# Designing a minibinder against a Micrococcales SufE family protein

Target, a SufE family protein from Micrococcales: MSTPPPADVALPSALAELAEDFLALPAAQRLEMLVEMGASVEDVPERYTSDLTTMERVVECQSPVYVAVEVEDQSPHTVTLHVVAPQEAPTTRGFAGVLSEGLAGCTAEQVLALPHDLPTRLGLHDLVSPLRTAGMASMQGRVQRQVLERLEALGVAPAREHRSSDGGTDAGTGADADAERA

Starting minibinder, 93 residues: NEKKRKKVKEHMATADVQYILVNEWLAEAKKREFDEEKKVKFAELLETIKQFKAAYFLARALVKAGELNLNELFKEIARLFRKIRRLSIYLLQ

Predicted structure:
């Protein structure tokens, strides 16, 4: 049973293209493509590598993953995503690559509107463990939360209210305490 | 620096393999007869391969010239390759 996407939610064009690319592949090759997407994760600027406390640890990931977003002060508030993800966690690093490439050039509003079933839309949900999908959801959620915090600091209200139960909490599954070490 | 040179070399090696695969898929697609819907996709395949080869040969020239700031070009090559693979799967299934 596939879960239909929420009404009025379309993926940004780069992310939609990635979804098409994943879904065109047989399931076995989707994991290979996911690992390949890790190459899209660029080194973060030195301001972050000198002090990782300036980044947020994604504690739900078994491996040491950190995220930081930057949001332009001026409309349309383009988002830059910085991720640190280790080579020894190739599927987690791959998903960071999907976000890095898929969200490139996106506005804050587009990032906040991302659906929470992205692993399903990429055809990955049944190919990775529940702990891996929880880590992916948490990575996305922390990115979205940082974007929201930056908009609030700028005095900008989000263009749309988020009333979806899917967007309630990352802890809605109860999986955070169950995350295993990679 | 050594880290950047190694990364450029790895990306270029990946693109070299992609170039070979793209040519193999094109050769197979040219052997087929397509209905009207697939003819539109085949035209799209040809245009995308043209873009891929332009980016690929640009990357080869820049790597040979010692350029190290090629991340955006290699990302574009990879994006074009993924689209070519998707179109080829559809056309050759």
């Amino acid at each position: 049973m596939s879960t239909p996407p929420p009404a009025d939610v379309a993926l940004p064009s780069a992310l939609a293209e990635l979804a098409e690319d994943f879904l065109a592949l047989p399931a076995a090759q989707r994991l290979e493509m996911l690992v390949e997407m890790g190459a899209s994760v660029e080194d973060v600027p030195e301001r972050y590598t000198s002090d990782l406390t300036t980044m947020e640890r994604v504690v739900e990931c078994q491996s040491p993953v950190y995220v930081a977003v930057e949001v332009e002060d001026q409309s349309p508030h383009t988002v830059t995503l910085h991720v640190v993800a280790p080579q020894e966690a190739p599927t987690t690093r791959g998903f960071a690559g999907v976000l890095s490439e898929g969200l490139a050039g996106c506005t804050a509003e587009q990032v906040l509107a991302l659906p929470h079933d992205l692993p399903t839309r990429l055809g990955l949900h049944d190919l990775v463990s529940p702990l891996r999908t929880a880590g992916m959801a948490s990575m996305q959620g922390r990115v979205q939360r940082q974007v929201l915090e930056r908009l609030e600091a700028l005095g900008v209200a989000p263009a749309r209210e988020h009333r979806s139960s899917d967007g309630g909490t990352d802890a809605g599954t109860g999986a955070d305490a169950d995350a295993e070490r990679a | 620096n050594e880290k950047k040179r190694k990364k450029v070399k790895e990306h270029m090696a990946t693109a070299d393999v992609q170039y070979i695969l793209v040519n193999e898929w094109l050769a197979e697609a040219k052997k087929r007869e397509f209905d009207e819907e697939k003819k539109v996709k085949f035209a799209e395949l040809l245009e995308t391969i043209k873009q891929f080869k332009a980016a690929y040969f640009l990357a080869r020239a820049l790597v040979k010239a010692g350029e190290l700031n090629l991340n955006e070009l290699f990302k574009e090559i990879a994006r074009l390759f993924r689209k070519i693979r998707r179109l080829s799967i559809y056309l050759l299934q």

The site was largely acidic. It comprised target residues E17, L18, E20, D21, A24, M33, E36, M37, A39, S40, R93 and E101 in helices, and L25, E42 and D43 in loops. The starting binder faced it with helix 3 and the beginning of helix 1, and served as the first running best. All structures and outcomes here were computed rather than measured, so every effect on binding is a prediction.

## A43E and A78R

Neither binder A43, in helix 2, nor A78, in helix 3, made steady contact with the target. Replacing both was predicted to be tolerated, with no clear gain, and the starting design was kept. The new R78 rested against target A39, while E43 found no partner. Binder K3 lost its salt bridge to target D43 and K75 its packing against target E42, which may have offset the added contact.

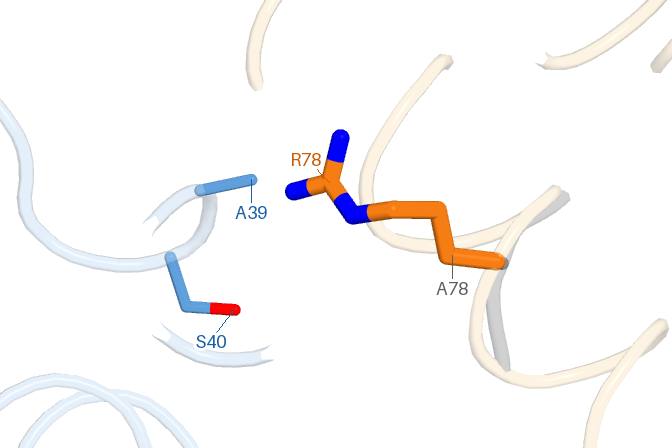
A78R beside target A39 and S40, with the old side chain in gray, the new one in orange and target residues in blue. Here and below, any dashes link polar atoms that lie close in one sampled model; a bond that most other predictions lack is treated as absent in the text.

## R79K and I89K

In binder helix 3, R79 lay against target E17 and formed a salt bridge with it, while I89 only grazed target A24 and L25. The design with lysine at both positions greatly underperformed the running best in silico. It could not be placed reliably on the target. Since lysine preserved the charge at 79, the cause may have been the loss of arginine's shape, the new charge near nonpolar residues at 89, or both.

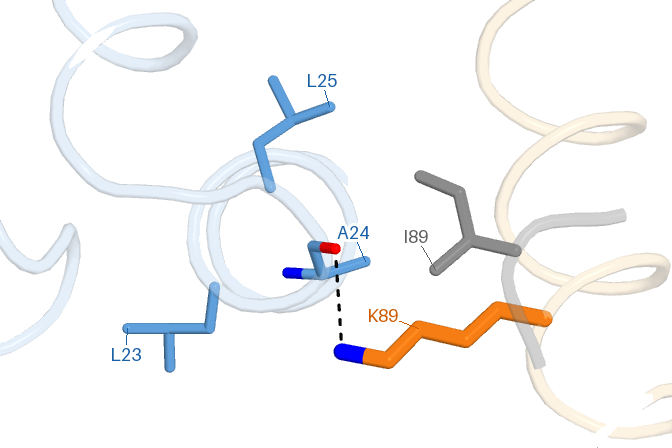
I89K with target L23, A24 and L25.

## N71E and R82N

Binder N71, in helix 3, only brushed target E42. Further along, R82 nestled against target L18, D21 and M33 and formed salt bridges with D21 and E101. The pair of changes was predicted to be severely damaging, and no dependable complex emerged. Asparagine probably lacked the reach and charge to replace R82, although a glutamate near target E42 could also have been repelled.

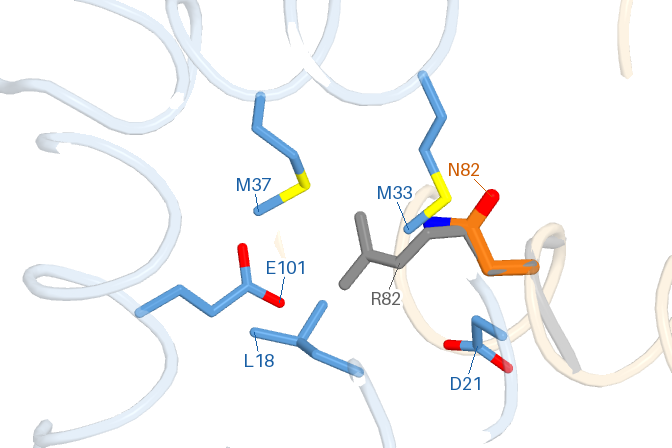
R82N laid onto the earlier design's pose, among target L18, D21, M33, M37 and E101.

## R86M and I89H

Binder R86, in helix 3, paired with the carboxylates of target E17, E20 and D21 and leaned on E20 and A24. Binder I89 skimmed target A24 and L25. The predicted effect of replacing both was strongly negative, and the binding arrangement was left uncertain. Methionine cannot form salt bridges, which offered a likely explanation, but a contribution from H89 could not be excluded.

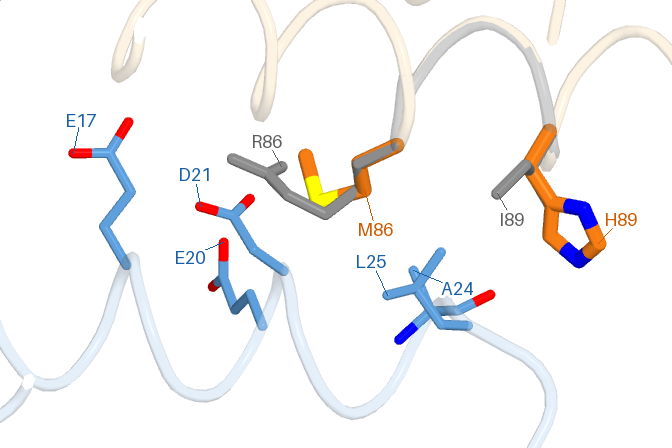
R86M and I89H laid onto the earlier design's pose, with target E17, E20, D21, A24 and L25.

## K3H and K30Q

Both changes fell in binder helix 1, where K3 formed a salt bridge with target D43 and K30 had no lasting target contact. This design outperformed the start in silico and became the running best. H3 still engaged target D43, now through a hydrogen bond, and Q30 stayed off the interface. These contacts did not reveal why the pair helped.

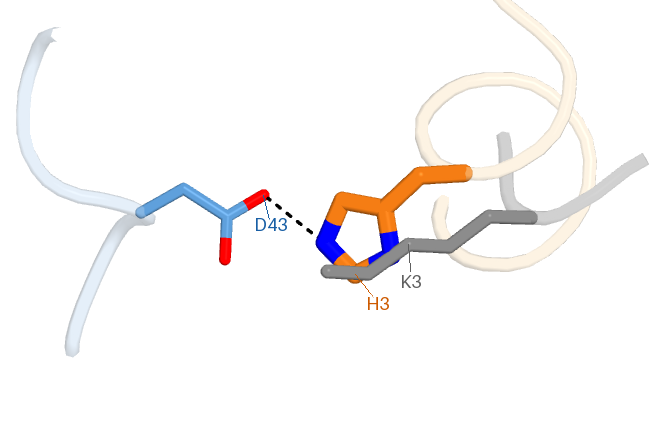
K3H next to target D43.

## Y19H and E72K

Binder Y19, in helix 1, had no steady partner on the target, and E72, in helix 3, sat near the like charge of target E42. Together the changes were predicted to improve binding, and both were carried forward. Neither new residue made steady contact. Binder K75 gained a hydrogen bond to the backbone of target S40, while R82 lost contact with target M37. Relief of repulsion at 72 was a plausible reason, though E72K was never tested alone.

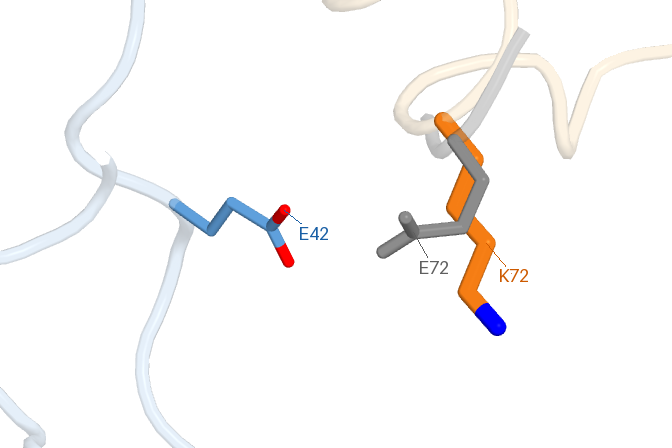
E72K near target E42.

## R79H and R85I

In binder helix 3, R79 held its salt bridge to target E17, and R85 rested on target L25. The double replacement was computed to be highly unfavorable relative to the running best. No trustworthy arrangement was found. Removing two positive charges probably weakened attraction to the acidic site, even though isoleucine might suit a leucine neighbor.

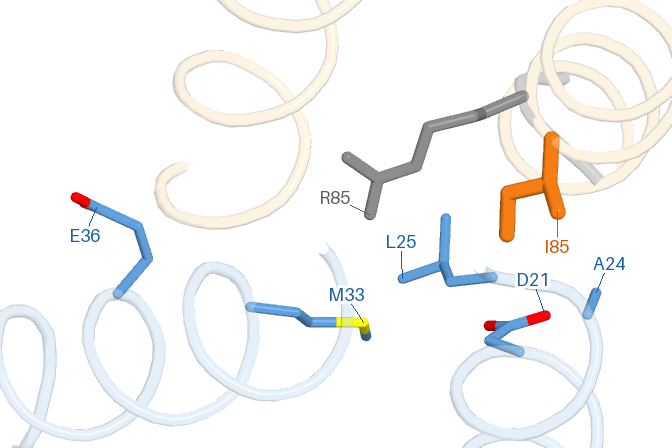
R85I with target D21, A24, L25, M33 and E36.

## H11L and R85K

Binder H11, in helix 1, made only glancing contact with target A39, while R85 lay against target L25. These changes were predicted to impair binding severely. The binder's placement became unreliable, leaving no contacts to explain the loss. With the charge at 85 preserved, arginine's shape may have mattered, or L11 may have disturbed the binder.

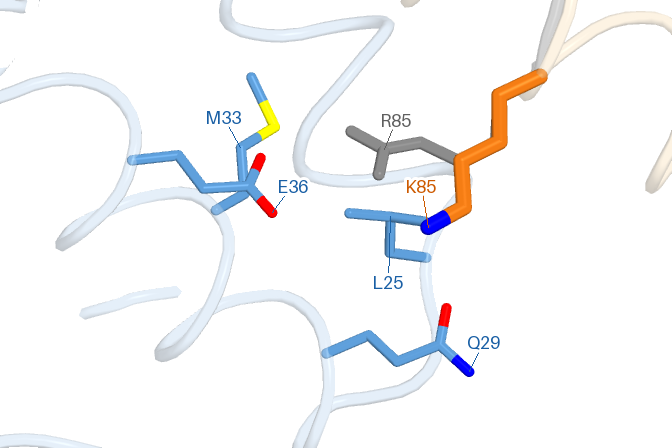
R85K laid onto the earlier design's pose, near target L25, Q29, M33 and E36.

## R82Y and R86M

Binder R82 bridged target D21 and E101 beside L18 and M33. One helical turn away, R86 bridged target E20 and D21 and touched A24. The design lacking both arginines underperformed by a wide margin in silico and gave no credible complex. Tyrosine and methionine offered bulk without charge, which presumably left the target's carboxylates without partners.

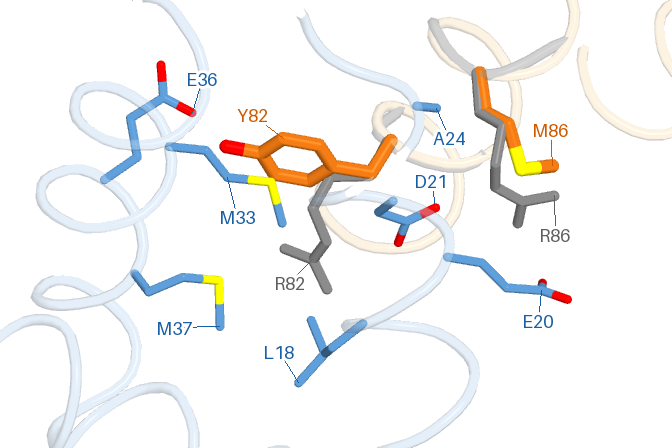
R82Y and R86M laid onto the earlier design's pose, with target L18, E20, D21, A24, M33, E36 and M37.

## H3K and L58K

Binder H3 was hydrogen-bonded to target D43, and L58, in helix 2, had no regular target contact. The predicted effect of the two lysines was roughly neutral, so the running best stood. K3 restored the salt bridge to target D43, binder R82 regained target M37, and binder K7 no longer sat near target R93. The result suggested that either histidine or lysine could serve at 3, unless L58K masked a difference.

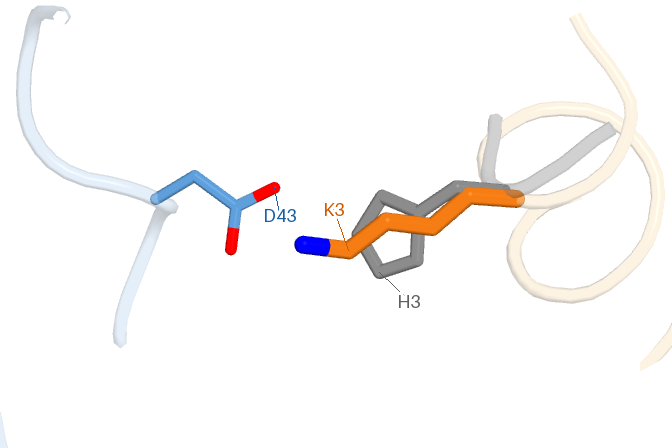
H3K beside target D43.

## H3I and R82K

Binder H3 supplied a hydrogen bond to target D43, while R82 engaged target L18, D21, M33 and E101. This combination was predicted to be very damaging, with no reliable bound position. Isoleucine's side chain could not keep the hydrogen bond, and lysine may have been unable to span two carboxylates as arginine's broad guanidinium group did.

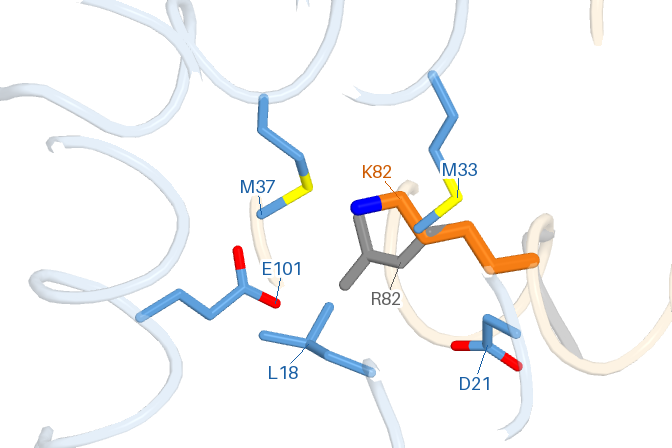
R82K laid onto the earlier design's pose, amid target L18, D21, M33, M37 and E101.

## K7R and R85K

Binder K7, in helix 1, lay near the like charge of target R93, and R85 touched target L25. Exchanging the two residue types was computed to be strongly unfavorable. R7 remained near target R93 but added a salt bridge to D43 and a hydrogen bond to the A39 backbone. Binder K85 kept target L25 and formed a hydrogen bond with Q29. The contacts did not explain the decline, a reminder that added interactions need not mean a better prediction.

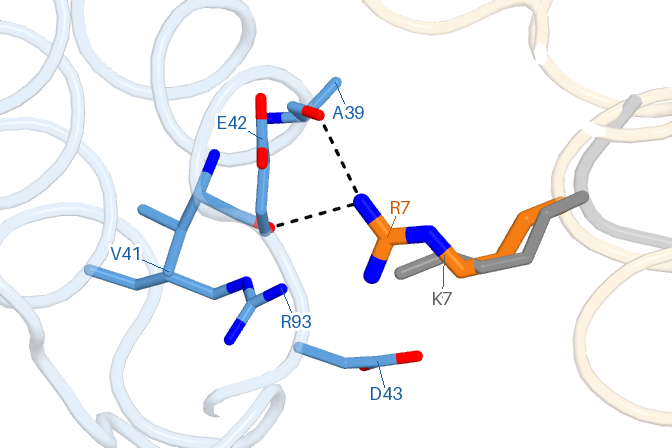
K7R with target A39, V41, E42, D43 and R93.

## K7E and R82K

Binder K7 neighbored target R93, and R82 linked target D21 and E101 while lying against L18 and M33. The design fell far short of the running best, with a sharply negative predicted effect and no dependable placement. A glutamate could in principle have complemented target R93, but it did not rescue the design. A second large loss involving R82K cast suspicion on that change.

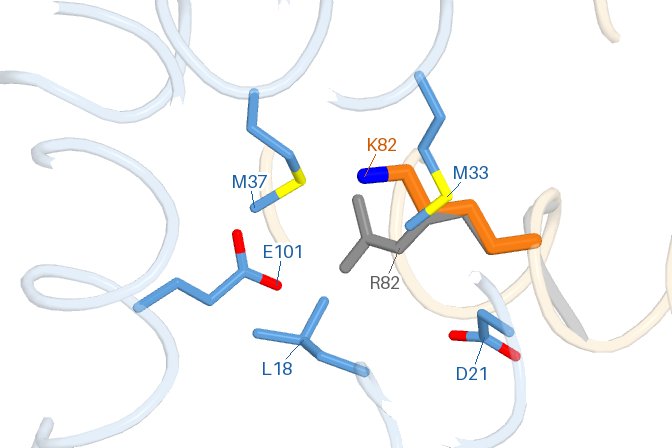
R82K overlaid on the earlier design's pose, with target L18, D21, M33, M37 and E101.

## A55N and K64A

Binder A55 and K64, both in helix 2, made no sustained contact with the target. Changing them was predicted to be advantageous, and this design became the running best. N55 and A64 also stayed clear of the target, although binder R82 recovered its packing against target M37. An indirect effect on how the helices sat was possible, but the contacts gave no direct explanation.

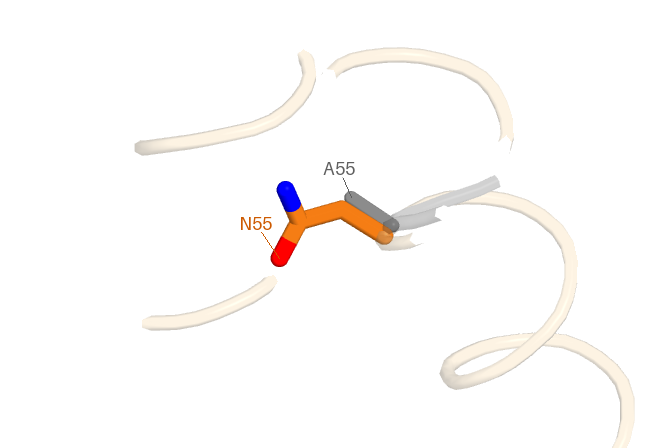
A55N, with no target residue close enough to be drawn.

## N71I and R86Q

Binder N71 now rested on target E42, while R86 lay against target E20 and A24 and formed salt bridges with E20 and D21. The changes were predicted to impair binding greatly. I71 still touched target E42, but Q86 kept only target A24. Binder K83 came to lie against target E17, and R82 lost target L18. The missing salt bridges at 86 were the likeliest cause.

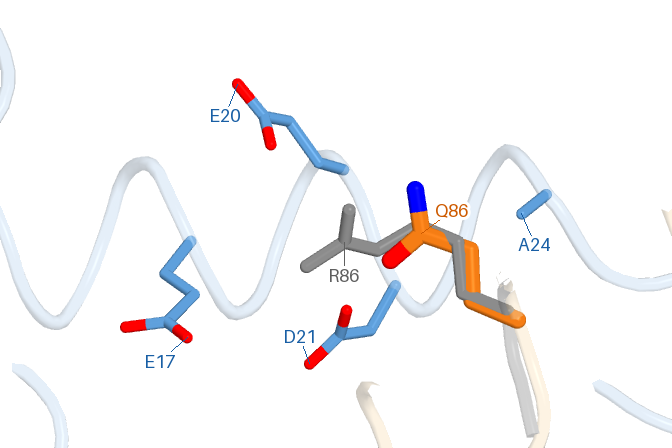
R86Q facing target E17, E20, D21 and A24.

## R86K and I89Y

Binder R86 paired with both target E20 and D21, whereas I89 scarcely reached target A24 and L25. In silico, this design heavily underperformed the running best. K86 contacted target A24 and kept the salt bridge to D21 but lost E20, and Y89 settled against target P26. Binder K75 lost its hydrogen bond to target S40, and R82 its packing against target D21. Lysine's smaller charged group, the bulky tyrosine, or both may have shifted helix 3.

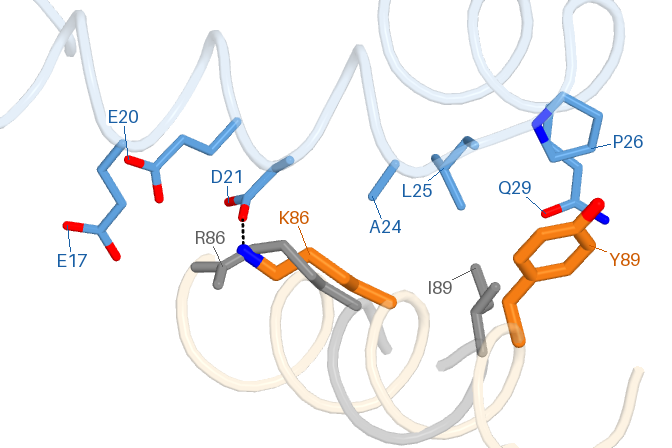
R86K and I89Y with target E17, E20, D21, A24, L25, P26 and Q29.

## H3F and R79K

Binder H3 touched target D43 and hydrogen-bonded to it, and R79 lay along target E17 in a salt bridge. The pair was computed to be very unfavorable. F3 had no steady contact, K79 only grazed target E17 and E101, and binder R82 slipped off target L18. Losing polar contacts in separate parts of the site probably loosened the fit.

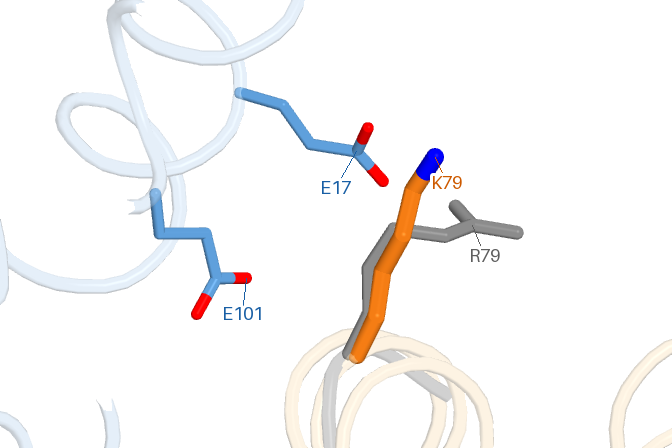
R79K near target E17 and E101.

## R85K and R86V

In the running best, binder R85 rested on target L25 and formed a salt bridge with E36, while R86 engaged target E20, D21 and A24. The predicted effect of these changes was large and negative. K85 paired with target E32 and E36, and V86 lay against target D21 and L25. Binder K83 gained salt bridges to target E17 and D21, but K75 lost its hold on target S40. The new ion pairs apparently could not replace the arrangement the arginines had supported.

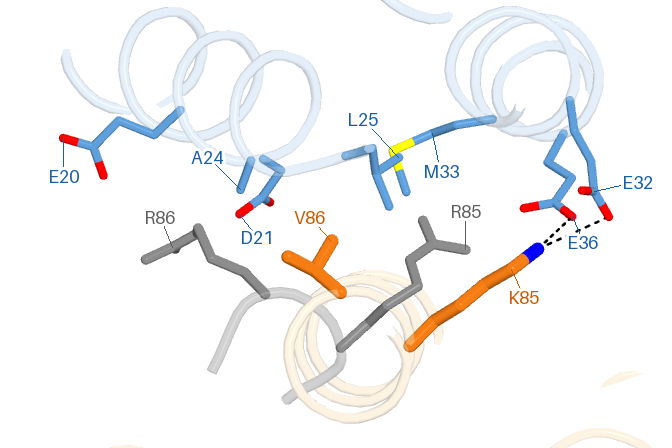
R85K and R86V with target E20, D21, A24, L25, E32, M33 and E36.

## The final design

The overall best design carried K3H, K30Q, Y19H, E72K, A55N and K64A. It far outperformed the start in silico, and its interface was predicted with confidence.

Final sequence: NEHKRKKVKEHMATADVQHILVNEWLAEAQKREFDEEKKVKFAELLETIKQFKANYFLARALVAAGELNLNKLFKEIARLFRKIRRLSIYLLQ

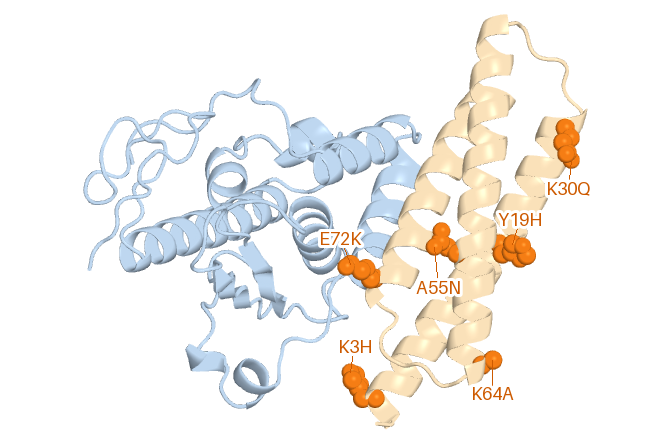
The whole final complex, with the target in pale blue, the binder in pale orange and the side chains that differ from the start as orange spheres.

## What this target wants from a binder

The predictions favored a positively charged face on binder helix 3, with arginine at 79, 82, 85 and 86. R79 paired with target E17, and R82 bridged target D21 and E101 while packing against L18, M33 and M37. R85 combined target L25 with E36, and R86 joined target E20 and D21 beside A24. Arginine probably suited this surface because it can lie along nonpolar side chains while presenting a broad charged group to carboxylates.

Toward the other end of the site, the favored designs kept binder K75 against target S40 and E42. They also placed a hydrogen-bonding or positive side chain, histidine or lysine, at binder position 3 opposite target D43. The predicted gains came from paired changes at or beyond the rim of the interface, one of which removed a negative charge near target E42.

The predictions argued against acidic binder residues near target E42 and, above all, against replacing the four arginines, even with lysine. Every design that altered one of them was computed to be far worse, although each carried two changes, so no individual cost was isolated.